# Exploring a minibinder's interface with a Fis family regulator

The target was a Fis family transcriptional regulator from Burkholderiaceae, possibly just one domain of it, and the starting design was a helical minibinder of 81 residues. Every structure and change in binding described here was computed rather than measured.

Target sequence: MKPNRKFSQKAMLLPLPMAYVRDASLTAHLAFAVCRAGQGNRHQLFQLIRMTYLSYLLWQDGYGDAAYELYCDAEGALEAAAEHAYATGDWSLSDDAIRLTQDIVRIYDEQMSSVCRQHYLQCSAKLDRLLRVEIPNKIGRREARAA

Starting design: MTEAEIILEFLKYLLEEHGDKLSPSLRDSIQQVYEVLAKIVAQGDNVDAADESARMLLDFLIRQYPDESPEIRELMRRAAQ

Folding the sequences together gives this model.
């Protein structure tokens, strides 16, 4: 959903509207359900990958209770799933990818319910820039660099 | 009723009773999930995988729509025993 209008700076400190959060979380849960059932496609896999990176960016801003290693492992598993799918046409997830993505969907639900609009929009903009880089291990590569 | 069959009824309910409140993209996603899970259930293959996929989604939907489907809530309560 695109932002409707640019309004007061005070509104930007508010949480996301409840309907928006519900719709975003439902979208992620729907994508995960078909992928877990072995019936995902390119679209749903990329929805899970996008969710994983957004969750990581929100986590860097202090939202959600997770370990850095969860995101590194999930990135690796989902990138491997995408590479496999492009090579073979098989869009299934490994058992590890399922387990890791399940944890992230749960964290994402909490993050979306608590993030303020300003931080959400900032993380969304960072996500768009991050996804333009066609390099694997974006999370691990970023953390491997000293500040 | 299996958890996969319960989720199919819930998704159908959402489309029928709340479709005008859902974005076009979300309606399409719900329809896609419905068609995928219905095919798996009908074919009988991977029924256990379909039930595992349905459990997490159903828990989420019940939490987000607590008053929308008393019959489905009762089926879930009975299945949990």
């Amino acid at each position: 959903m695109k932002p409707n209008r640019k309004f007061s700076q005070k509104a930007m400190l508010l949480p996301l509207p409840m309907a928006y959060v519900r719709d975003a979380s439902l979208t992620a849960h729907l994508a995960f359900a078909v992928c877990r059932a072995g019936q995902g496609n390119r679209h749903q896999l990329f929805q899970l990958i996008r969710m994983t990176y957004l969750s990581y960016l929100l986590w860097q801003d202090g939202y959600g209770d997770a370990a850095y290693e969860l995101y590194c492992d999930a990135e690796g598993a989902l990138e491997a799933a995408a590479e496999h799918a492009y090579a073979t046409g098989d869009w299934s997830l490994s058992d590890d990818a399922i387990r890791l993505t399940q944890d992230i969907v749960r964290i994402y639900d909490e993050q979306m319910s608590s993030v303020c609009r300003q931080h959400y929009l900032q993380c969304s903009a960072k996500l768009d820039r991050l996804l333009r880089v066609e390099i694997p291990n974006k999370i691990g590569r970023r953390e491997a660099r000293a500040a | 009723m299996t958890e996969a069959e319960i989720i199919l009824e819930f998704l159908k309910y959402l489309l029928e009773e709340h479709g005008d409140k859902l974005s076009p993209s979300l309606r399409d996603s719900i329809q896609q999930v419905y068609e995928v899970l219905a095919k798996i259930v009908a074919q009988g293959d991977n029924v256990d995988a379909a039930d595992e996929s349905a459990r997490m989604l159903l828990d989420f939907l019940i939490r987000q729509y607590p008053d929308e489907s008393p019959e489905i809530r009762e089926l879930m309560r009975r299945a949990a025993q």

The binder began with its second and third helices against a mostly helical surface of the target. From helix 2, Leu26 touched the target's Asp23 and Leu26, Gln32 hydrogen-bonded to Gln44, Val33 met Leu30 and Val34, and Val36 and Ile40 rested against Gln39.

From helix 3, Glu52 formed a salt bridge with the target's Arg36, and Ser53 hydrogen-bonded to the backbone of Ala33 and Ala37. The binder's Met56, Leu57 and Phe60 gathered around the target's His29, while its Gln64 and the loop residue Tyr65 reached Arg22.

## Step 1: L61S

Carrying L61S, the binder was predicted to attach about as firmly as before. Its Leu61, in helix 3, had only grazed the target's Leu26, and serine made no lasting contact. Despite small adjustments nearby, the leucine seemed to contribute little to the interface. The starting design was retained.

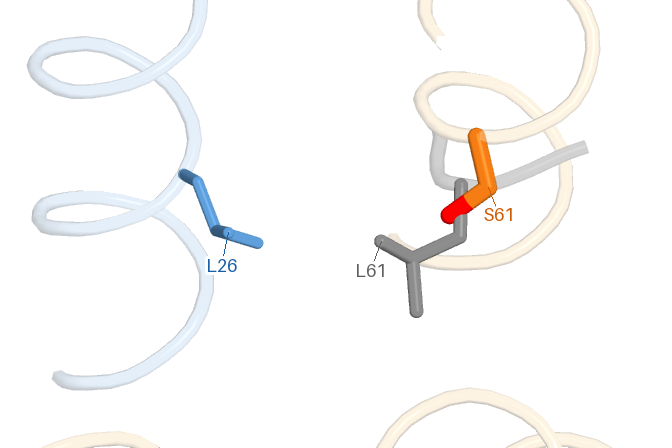
L61S beside the target's Leu26, with the old side chain in gray, the new one in orange and target residues in blue. These views use one predicted model apiece and draw its polar contacts as dashes; the text counts only contacts that most of the models share.

## Step 2: V36I+E52S

According to the structural model, V36I+E52S left binding essentially unaffected. In helix 2, the longer Ile36 kept valine's contact with the target's Gln39 and also reached Val34. In helix 3, Ser52 replaced the salt bridge to the target's Arg36 with a backbone hydrogen bond. The effects may have cancelled, or both may have been small. Neither substitution was kept.

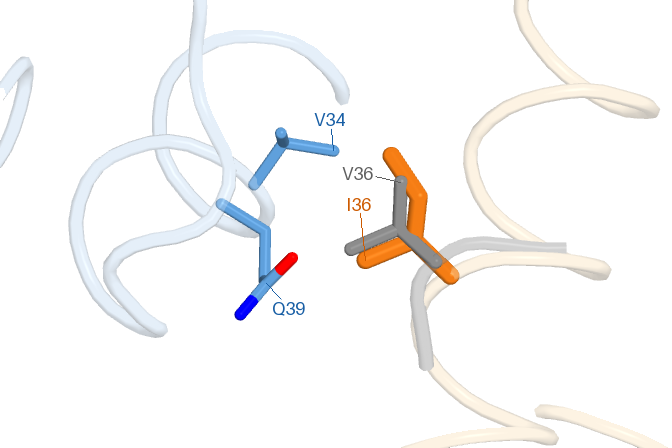
V36I with the target's Val34 and Gln39.

## Step 3: F60G

The F60G form was predicted to grip the target more tightly. Phe60, in helix 3, had covered the target's Ser25, Leu26, His29 and Asp109, and glycine gave up those contacts.

The whole binder shifted, however. Its Gln32 left the target's Gln44 for Leu26, Val36 settled against Leu30, and Ile40 gained Ala33, while the binder's own Leu26 lost its contacts. The benefit probably came from this new seating of helix 2, since glycine has no side chain to offer. This became the best design so far.

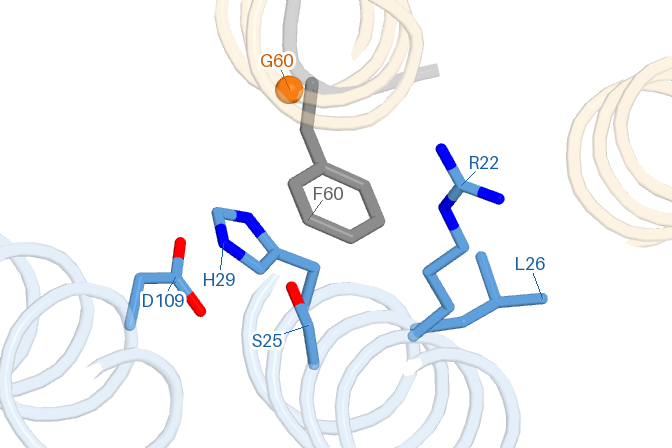
F60G with the target's Arg22, Ser25, Leu26, His29 and Asp109.

## Step 4: I40V

Relative to the best design so far, I40V made a much poorer predicted binder. Ile40, in helix 2, had spanned the target's Ala33, Val34, Ala37 and Gln39, with a backbone hydrogen bond to Gln39. Valine, just one carbon smaller, touched only Ala37. Isoleucine's full reach appeared necessary to cover this largely nonpolar patch, so it stayed.

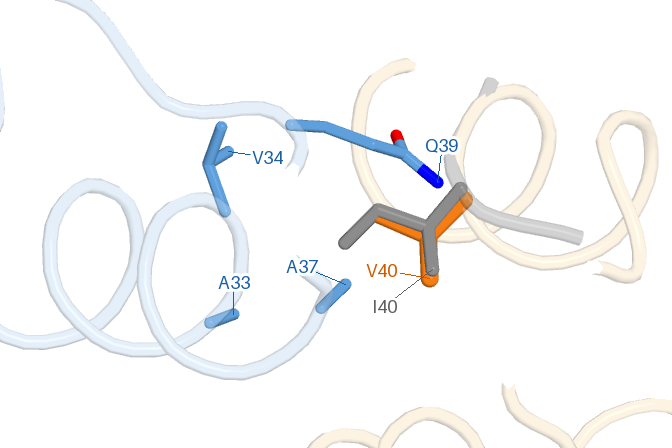
I40V with the target's Ala33, Val34, Ala37 and Gln39.

## Step 5: A49D+Y65Q

The computed effect of A49D+Y65Q was a large drop in binding. Ala49, in helix 3, had lain against the target's Arg36, and the Tyr65 ring against Arg22. An aspartate near an arginine might look attractive, but the model could not place this variant reliably. With no trustworthy contacts to inspect, neither substitution could be singled out, and both were dropped.

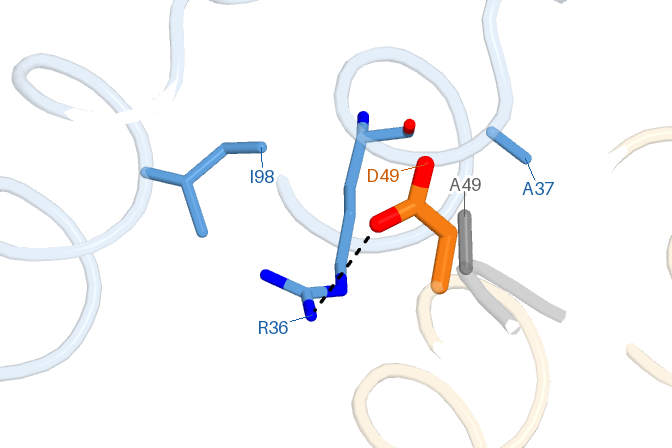
A49D with the target's Arg36, Ala37 and Ile98.

## Step 6: I40Y

With I40Y, the binder was expected to attach far less firmly, and its position on the target became uncertain. Tyrosine's rigid, hydroxyl-tipped ring may have been too bulky for the patch around the target's Ala33, Val34 and Ala37. Taken with the valine result, this suggested that position 40 needed a close match in size and shape. Ile40 remained.

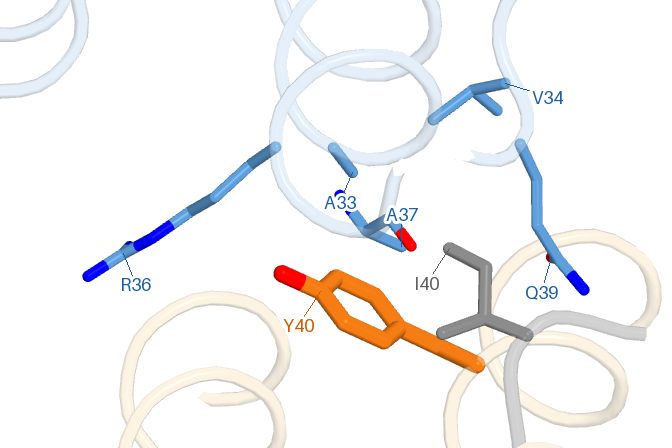
I40Y with the target's Ala33, Val34, Arg36, Ala37 and Gln39.

## Step 7: V36F+Y65W

The model indicated that V36F+Y65W greatly decreased binding. Larger aromatic side chains replaced Val36, which had rested on the target's Leu30, and Tyr65, which had rested on Arg22. No dependable arrangement of the complex emerged. Crowding at either site was plausible but could not be established, and the pair was discarded.

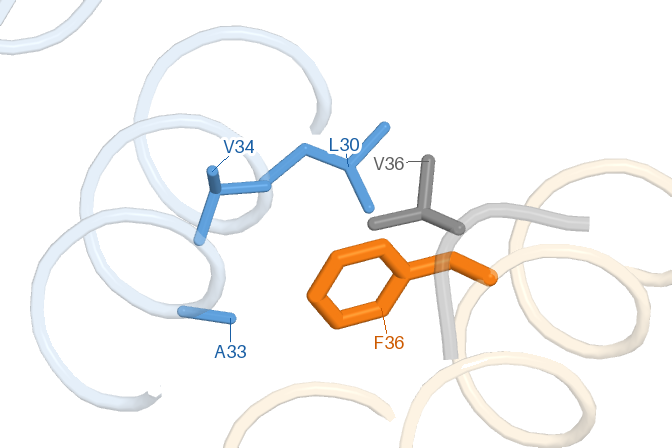
V36F with the target's Leu30, Ala33 and Val34.

## Step 8: V36L

The V36L form had a far weaker predicted grip, again without a reliable placement. Leucine is hydrophobic like valine, but it is longer and branches farther from the backbone, which may have spoiled the fit against the target's Leu30. Isoleucine, tolerated in step 2, shares valine's branching, although it was tried with another substitution and before the binder shifted. Val36 stayed.

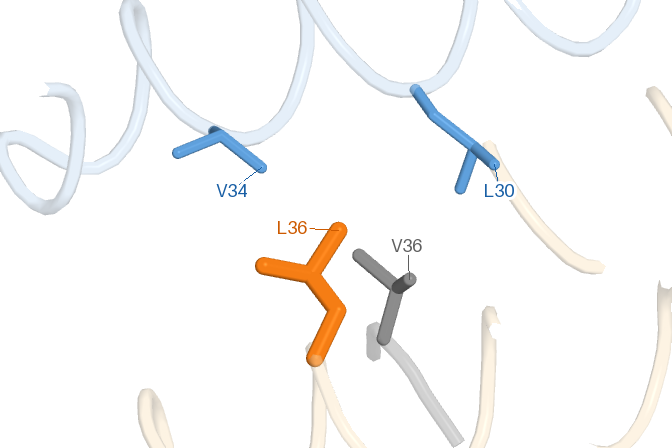
V36L with the target's Leu30 and Val34.

## Step 9: A49G+S53D

Compared with the best design so far, A49G+S53D gave a much poorer binder in the model. In helix 3, Gly49 exchanged alanine's contact with the target's Arg36 for a backbone hydrogen bond. Asp53 still touched Ala33, as serine had, and added a salt bridge to Arg36.

Elsewhere, the binder's Ile40 lost its hold on Gln39, and Met56 left Val105. A larger residue at 53 may have disturbed the fit, or glycine may have loosened the helix. Neither was kept.

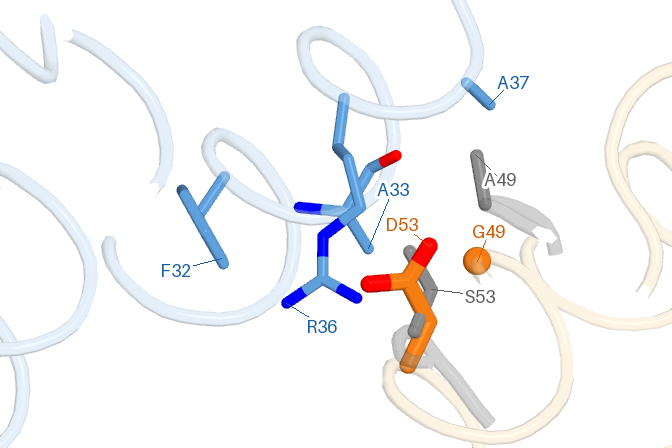
S53D and A49G with the target's Phe32, Ala33, Arg36 and Ala37.

## Step 10: Q43G

For Q43G, the predicted change was an increase in binding. Gln43, in helix 2, had leaned on the target's loop residue Gln39, which glycine scarcely reached. The contacts did not explain the gain, though removing a flexible polar side chain might have eased the approach to that loop. The best design so far now carried F60G+Q43G.

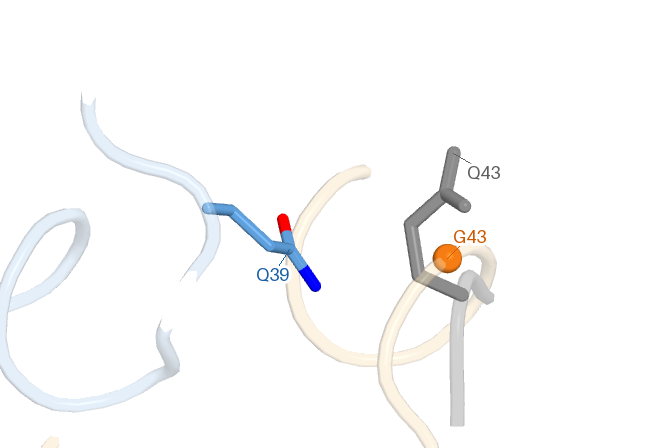
Q43G beside the target's Gln39.

## Step 11: S53N

Carrying S53N, the binder was predicted to hold on far less firmly. Asparagine preserved serine's contact and hydrogen bond with the target's Ala33, and added a hydrogen bond to Arg36. Yet the binder's Ile40 slipped off Val34 and Gln39, and Glu52 lost its backbone hydrogen bond to Arg36. As with aspartate, the extra bulk seemed to cost more than a new polar interaction repaid. Ser53 was retained.

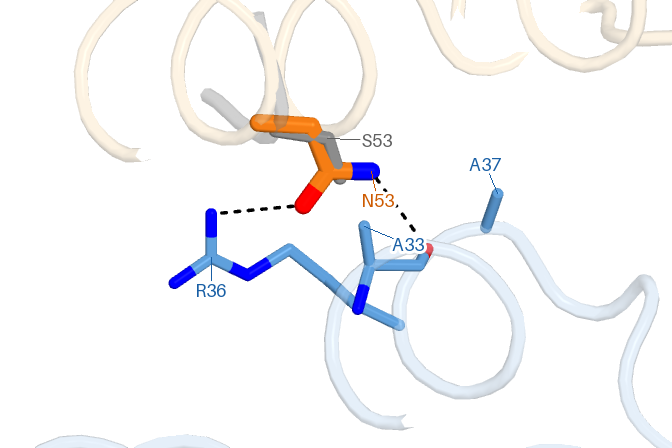
S53N with the target's Ala33, Arg36 and Ala37.

## Step 12: G60W

According to the model, G60W sharply reduced binding. Tryptophan filled the space beside glycine, touching the target's Arg22, Ser25, Leu26 and His29, but the binder moved.

Its Leu26 and Val33 regained contacts from the starting design, while Gln32, Val36 and Ile40 lost those acquired in step 3. In this sequence, the ring apparently gained its local contacts at the expense of helix 2's seating. The substitution was not kept.

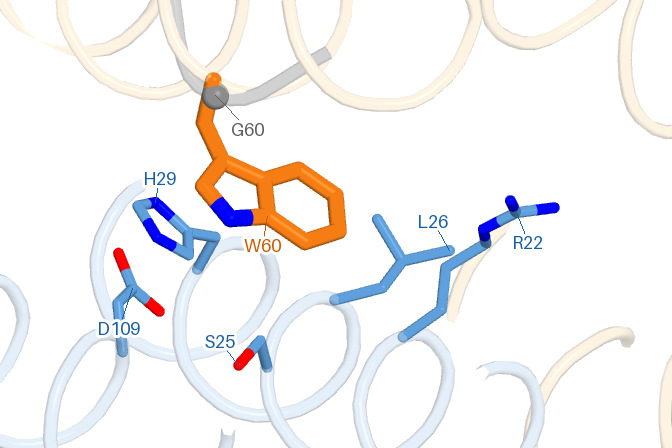
G60W with the target's Arg22, Ser25, Leu26, His29 and Asp109.

## Step 13: Q64F

The Q64F form was computed to grip much less tightly. Gln64, in helix 3, had made a hydrogen bond to the target's Ser25 and a backbone hydrogen bond to Arg22. Phenylalanine touched both residues and Val21, but made neither bond.

The binder also shifted, again giving up the helix 2 contacts with the target's Leu26, Leu30 and Ala33 gained in step 3. The polar glutamine may have helped hold that arrangement, and it stayed.

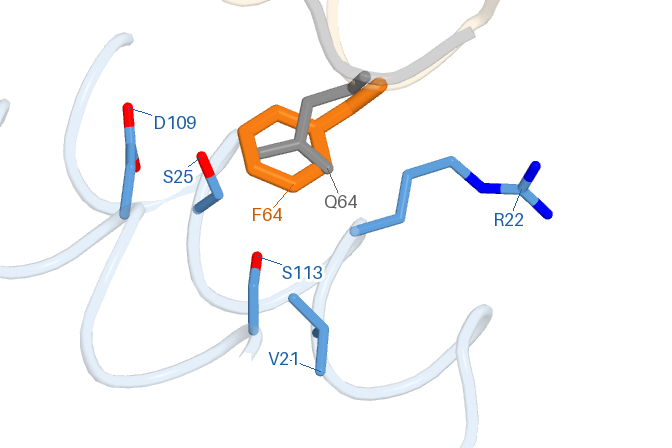
Q64F with the target's Val21, Arg22, Ser25, Asp109 and Ser113.

## Step 14: Y65E

Against the best design so far, Y65E made a far poorer predicted binder, whose placement was uncertain. Glutamate could in principle pair with the target's Arg22, but it lacks the flat ring that tyrosine had laid against that residue. Glutamine and tryptophan had also appeared in much weaker predicted binders, though only alongside other substitutions. Tyrosine's particular shape seemed to matter, and it was retained.

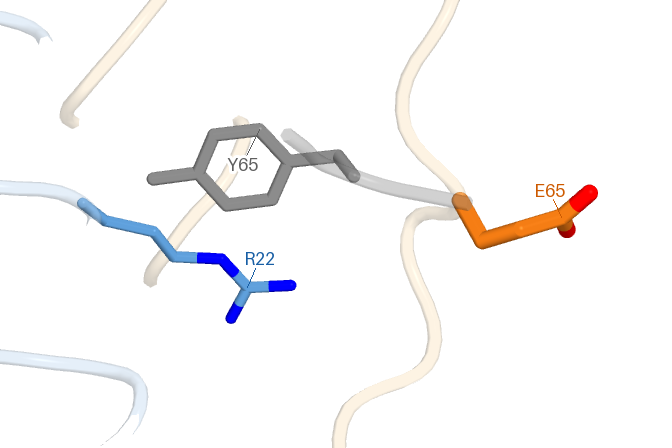
Y65E beside the target's Arg22, with the variant laid onto the earlier design's pose.

## Step 15: S53N+Q64F

The modelled result of S53N+Q64F was a large decrease in binding. Asn53 now touched the target's Arg36 and lost serine's hold on Ala33. Phe64 again met Val21, Arg22 and Ser25 without glutamine's hydrogen bonds, and the binder shifted as in step 13. Neither substitution compensated for the other, so both were dropped.

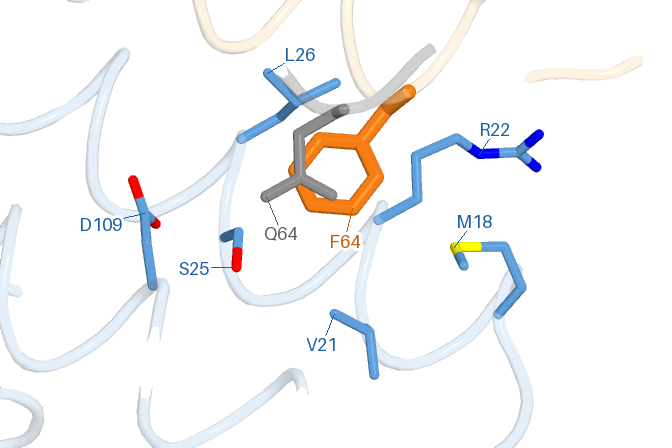
Q64F with the target's Met18, Val21, Arg22, Ser25, Leu26 and Asp109.

## Step 16: S29H

With S29H, the binder was expected to attach less firmly. Ser29, in helix 2, had only brushed the target's Leu26. Histidine made fuller contact, while the binder's Ile40 stopped resting against Gln39. A polar ring may have been an awkward neighbour for leucine, but the contacts gave no clear explanation. Serine stayed.

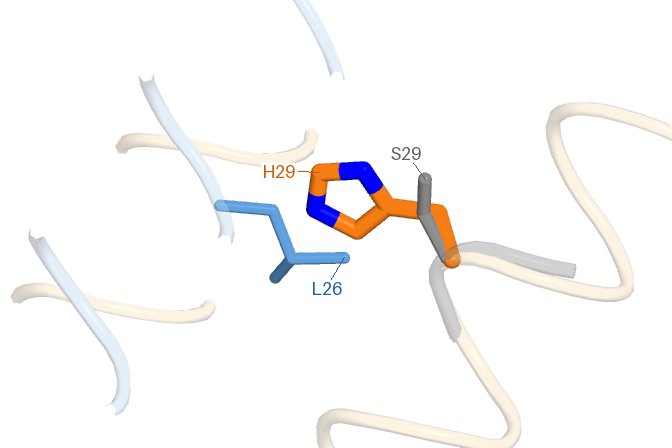
S29H beside the target's Leu26.

## Step 17: A49K

In the structural model, A49K left binding about the same. Lysine kept alanine's contact with the target's Arg36, reached Ile98 and formed a salt bridge with Asp95, while the binder's Ile40 lost its packing against Gln39. Position 49 apparently had room for a long side chain, but exposed salt bridges often gain little because water competes for both charges. Ala49 was retained.

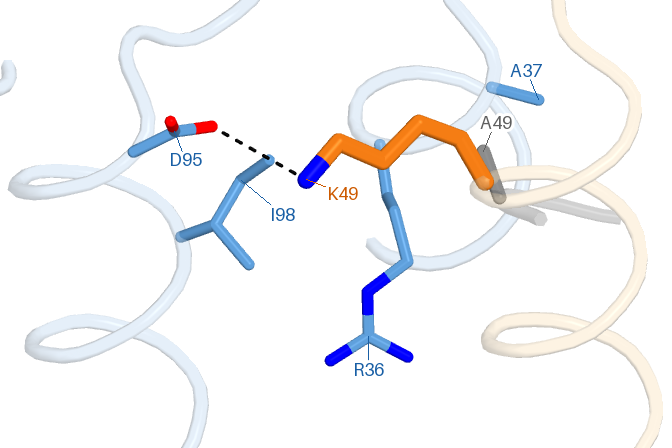
A49K with the target's Arg36, Ala37, Asp95 and Ile98.

## Step 18: Q32R+G60W

The Q32R+G60W form was predicted to grip the target more tightly. In helix 2, Arg32 kept glutamine's contact with the target's Leu26 and added a salt bridge to Asp23 and a hydrogen bond to Thr27. Trp60 covered Arg22, Ser25, Leu26 and His29, now also hydrogen-bonding to Ser25.

Some contacts went, including Met56 with the target's His29 and Ile40's packing against Gln39, but the binder kept its seating. This variant differed from that of step 12 only by Q32R, so arginine plausibly anchored helix 2 and let the ring fit without displacing it. Q32R was never tried with Gly60. Both substitutions were kept.

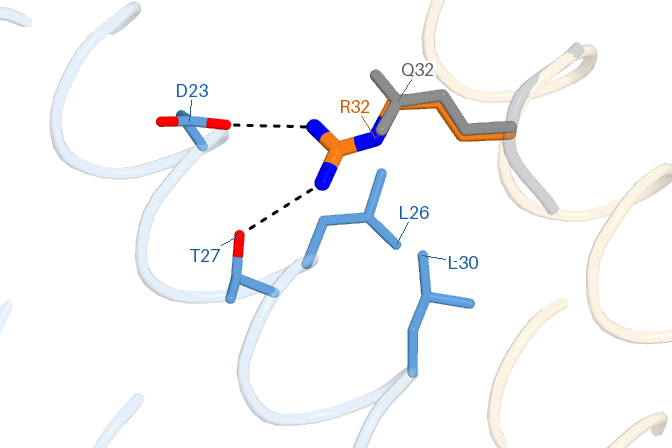
Q32R with the target's Asp23, Leu26, Thr27 and Leu30.

## The resulting design and what the target wants

The best design overall came from step 18 and differed from the start by Q32R+Q43G+F60W. It was predicted to bind far better than the starting design, with a confidently modelled interface.

Final design: MTEAEIILEFLKYLLEEHGDKLSPSLRDSIQRVYEVLAKIVAGGDNVDAADESARMLLDWLIRQYPDESPEIRELMRRAAQ

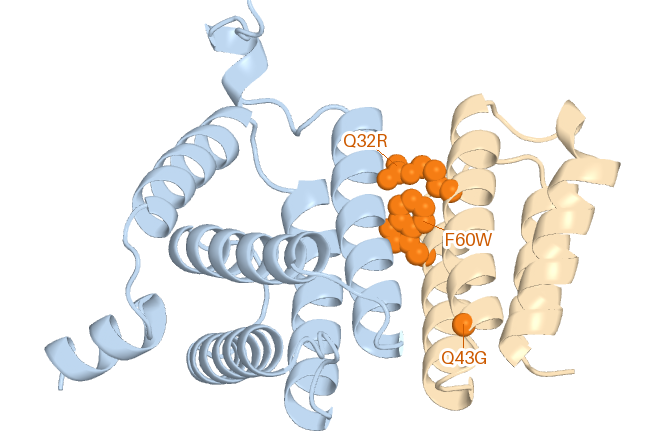
The whole final complex, with the target in pale blue, the binder in pale orange and side chains that differ from the start as orange spheres.

Along helix 2, the predictions favored a long, positive arginine at 32 to reach the target's Asp23 and Thr27, a compact valine at 36 against Leu30, and isoleucine at 40 across Ala33, Val34 and Ala37. Small residues suited the flanking positions, with serine at 29 and glycine at 43.

Along helix 3 and the following loop, they favored a small serine at 53 against the target's Ala33, a polar glutamine at 64 and tyrosine at 65 near Arg22. Tryptophan at 60 was favored only in company with Arg32. The binder's Met56 and Leu57 supplied hydrophobic contacts and its Arg63 paired with Asp109, but these were never varied. Positions 49, 52 and 61 appeared more forgiving.

The predictions argued against resizing Ile40, putting leucine at 36, enlarging Ser53, or replacing Gln64 with phenylalanine or Tyr65 with glutamate. Above all, they favored preserving the seating of helix 2 against the target's Leu26, Leu30 and Ala33, even over substitutions that offered more local contact.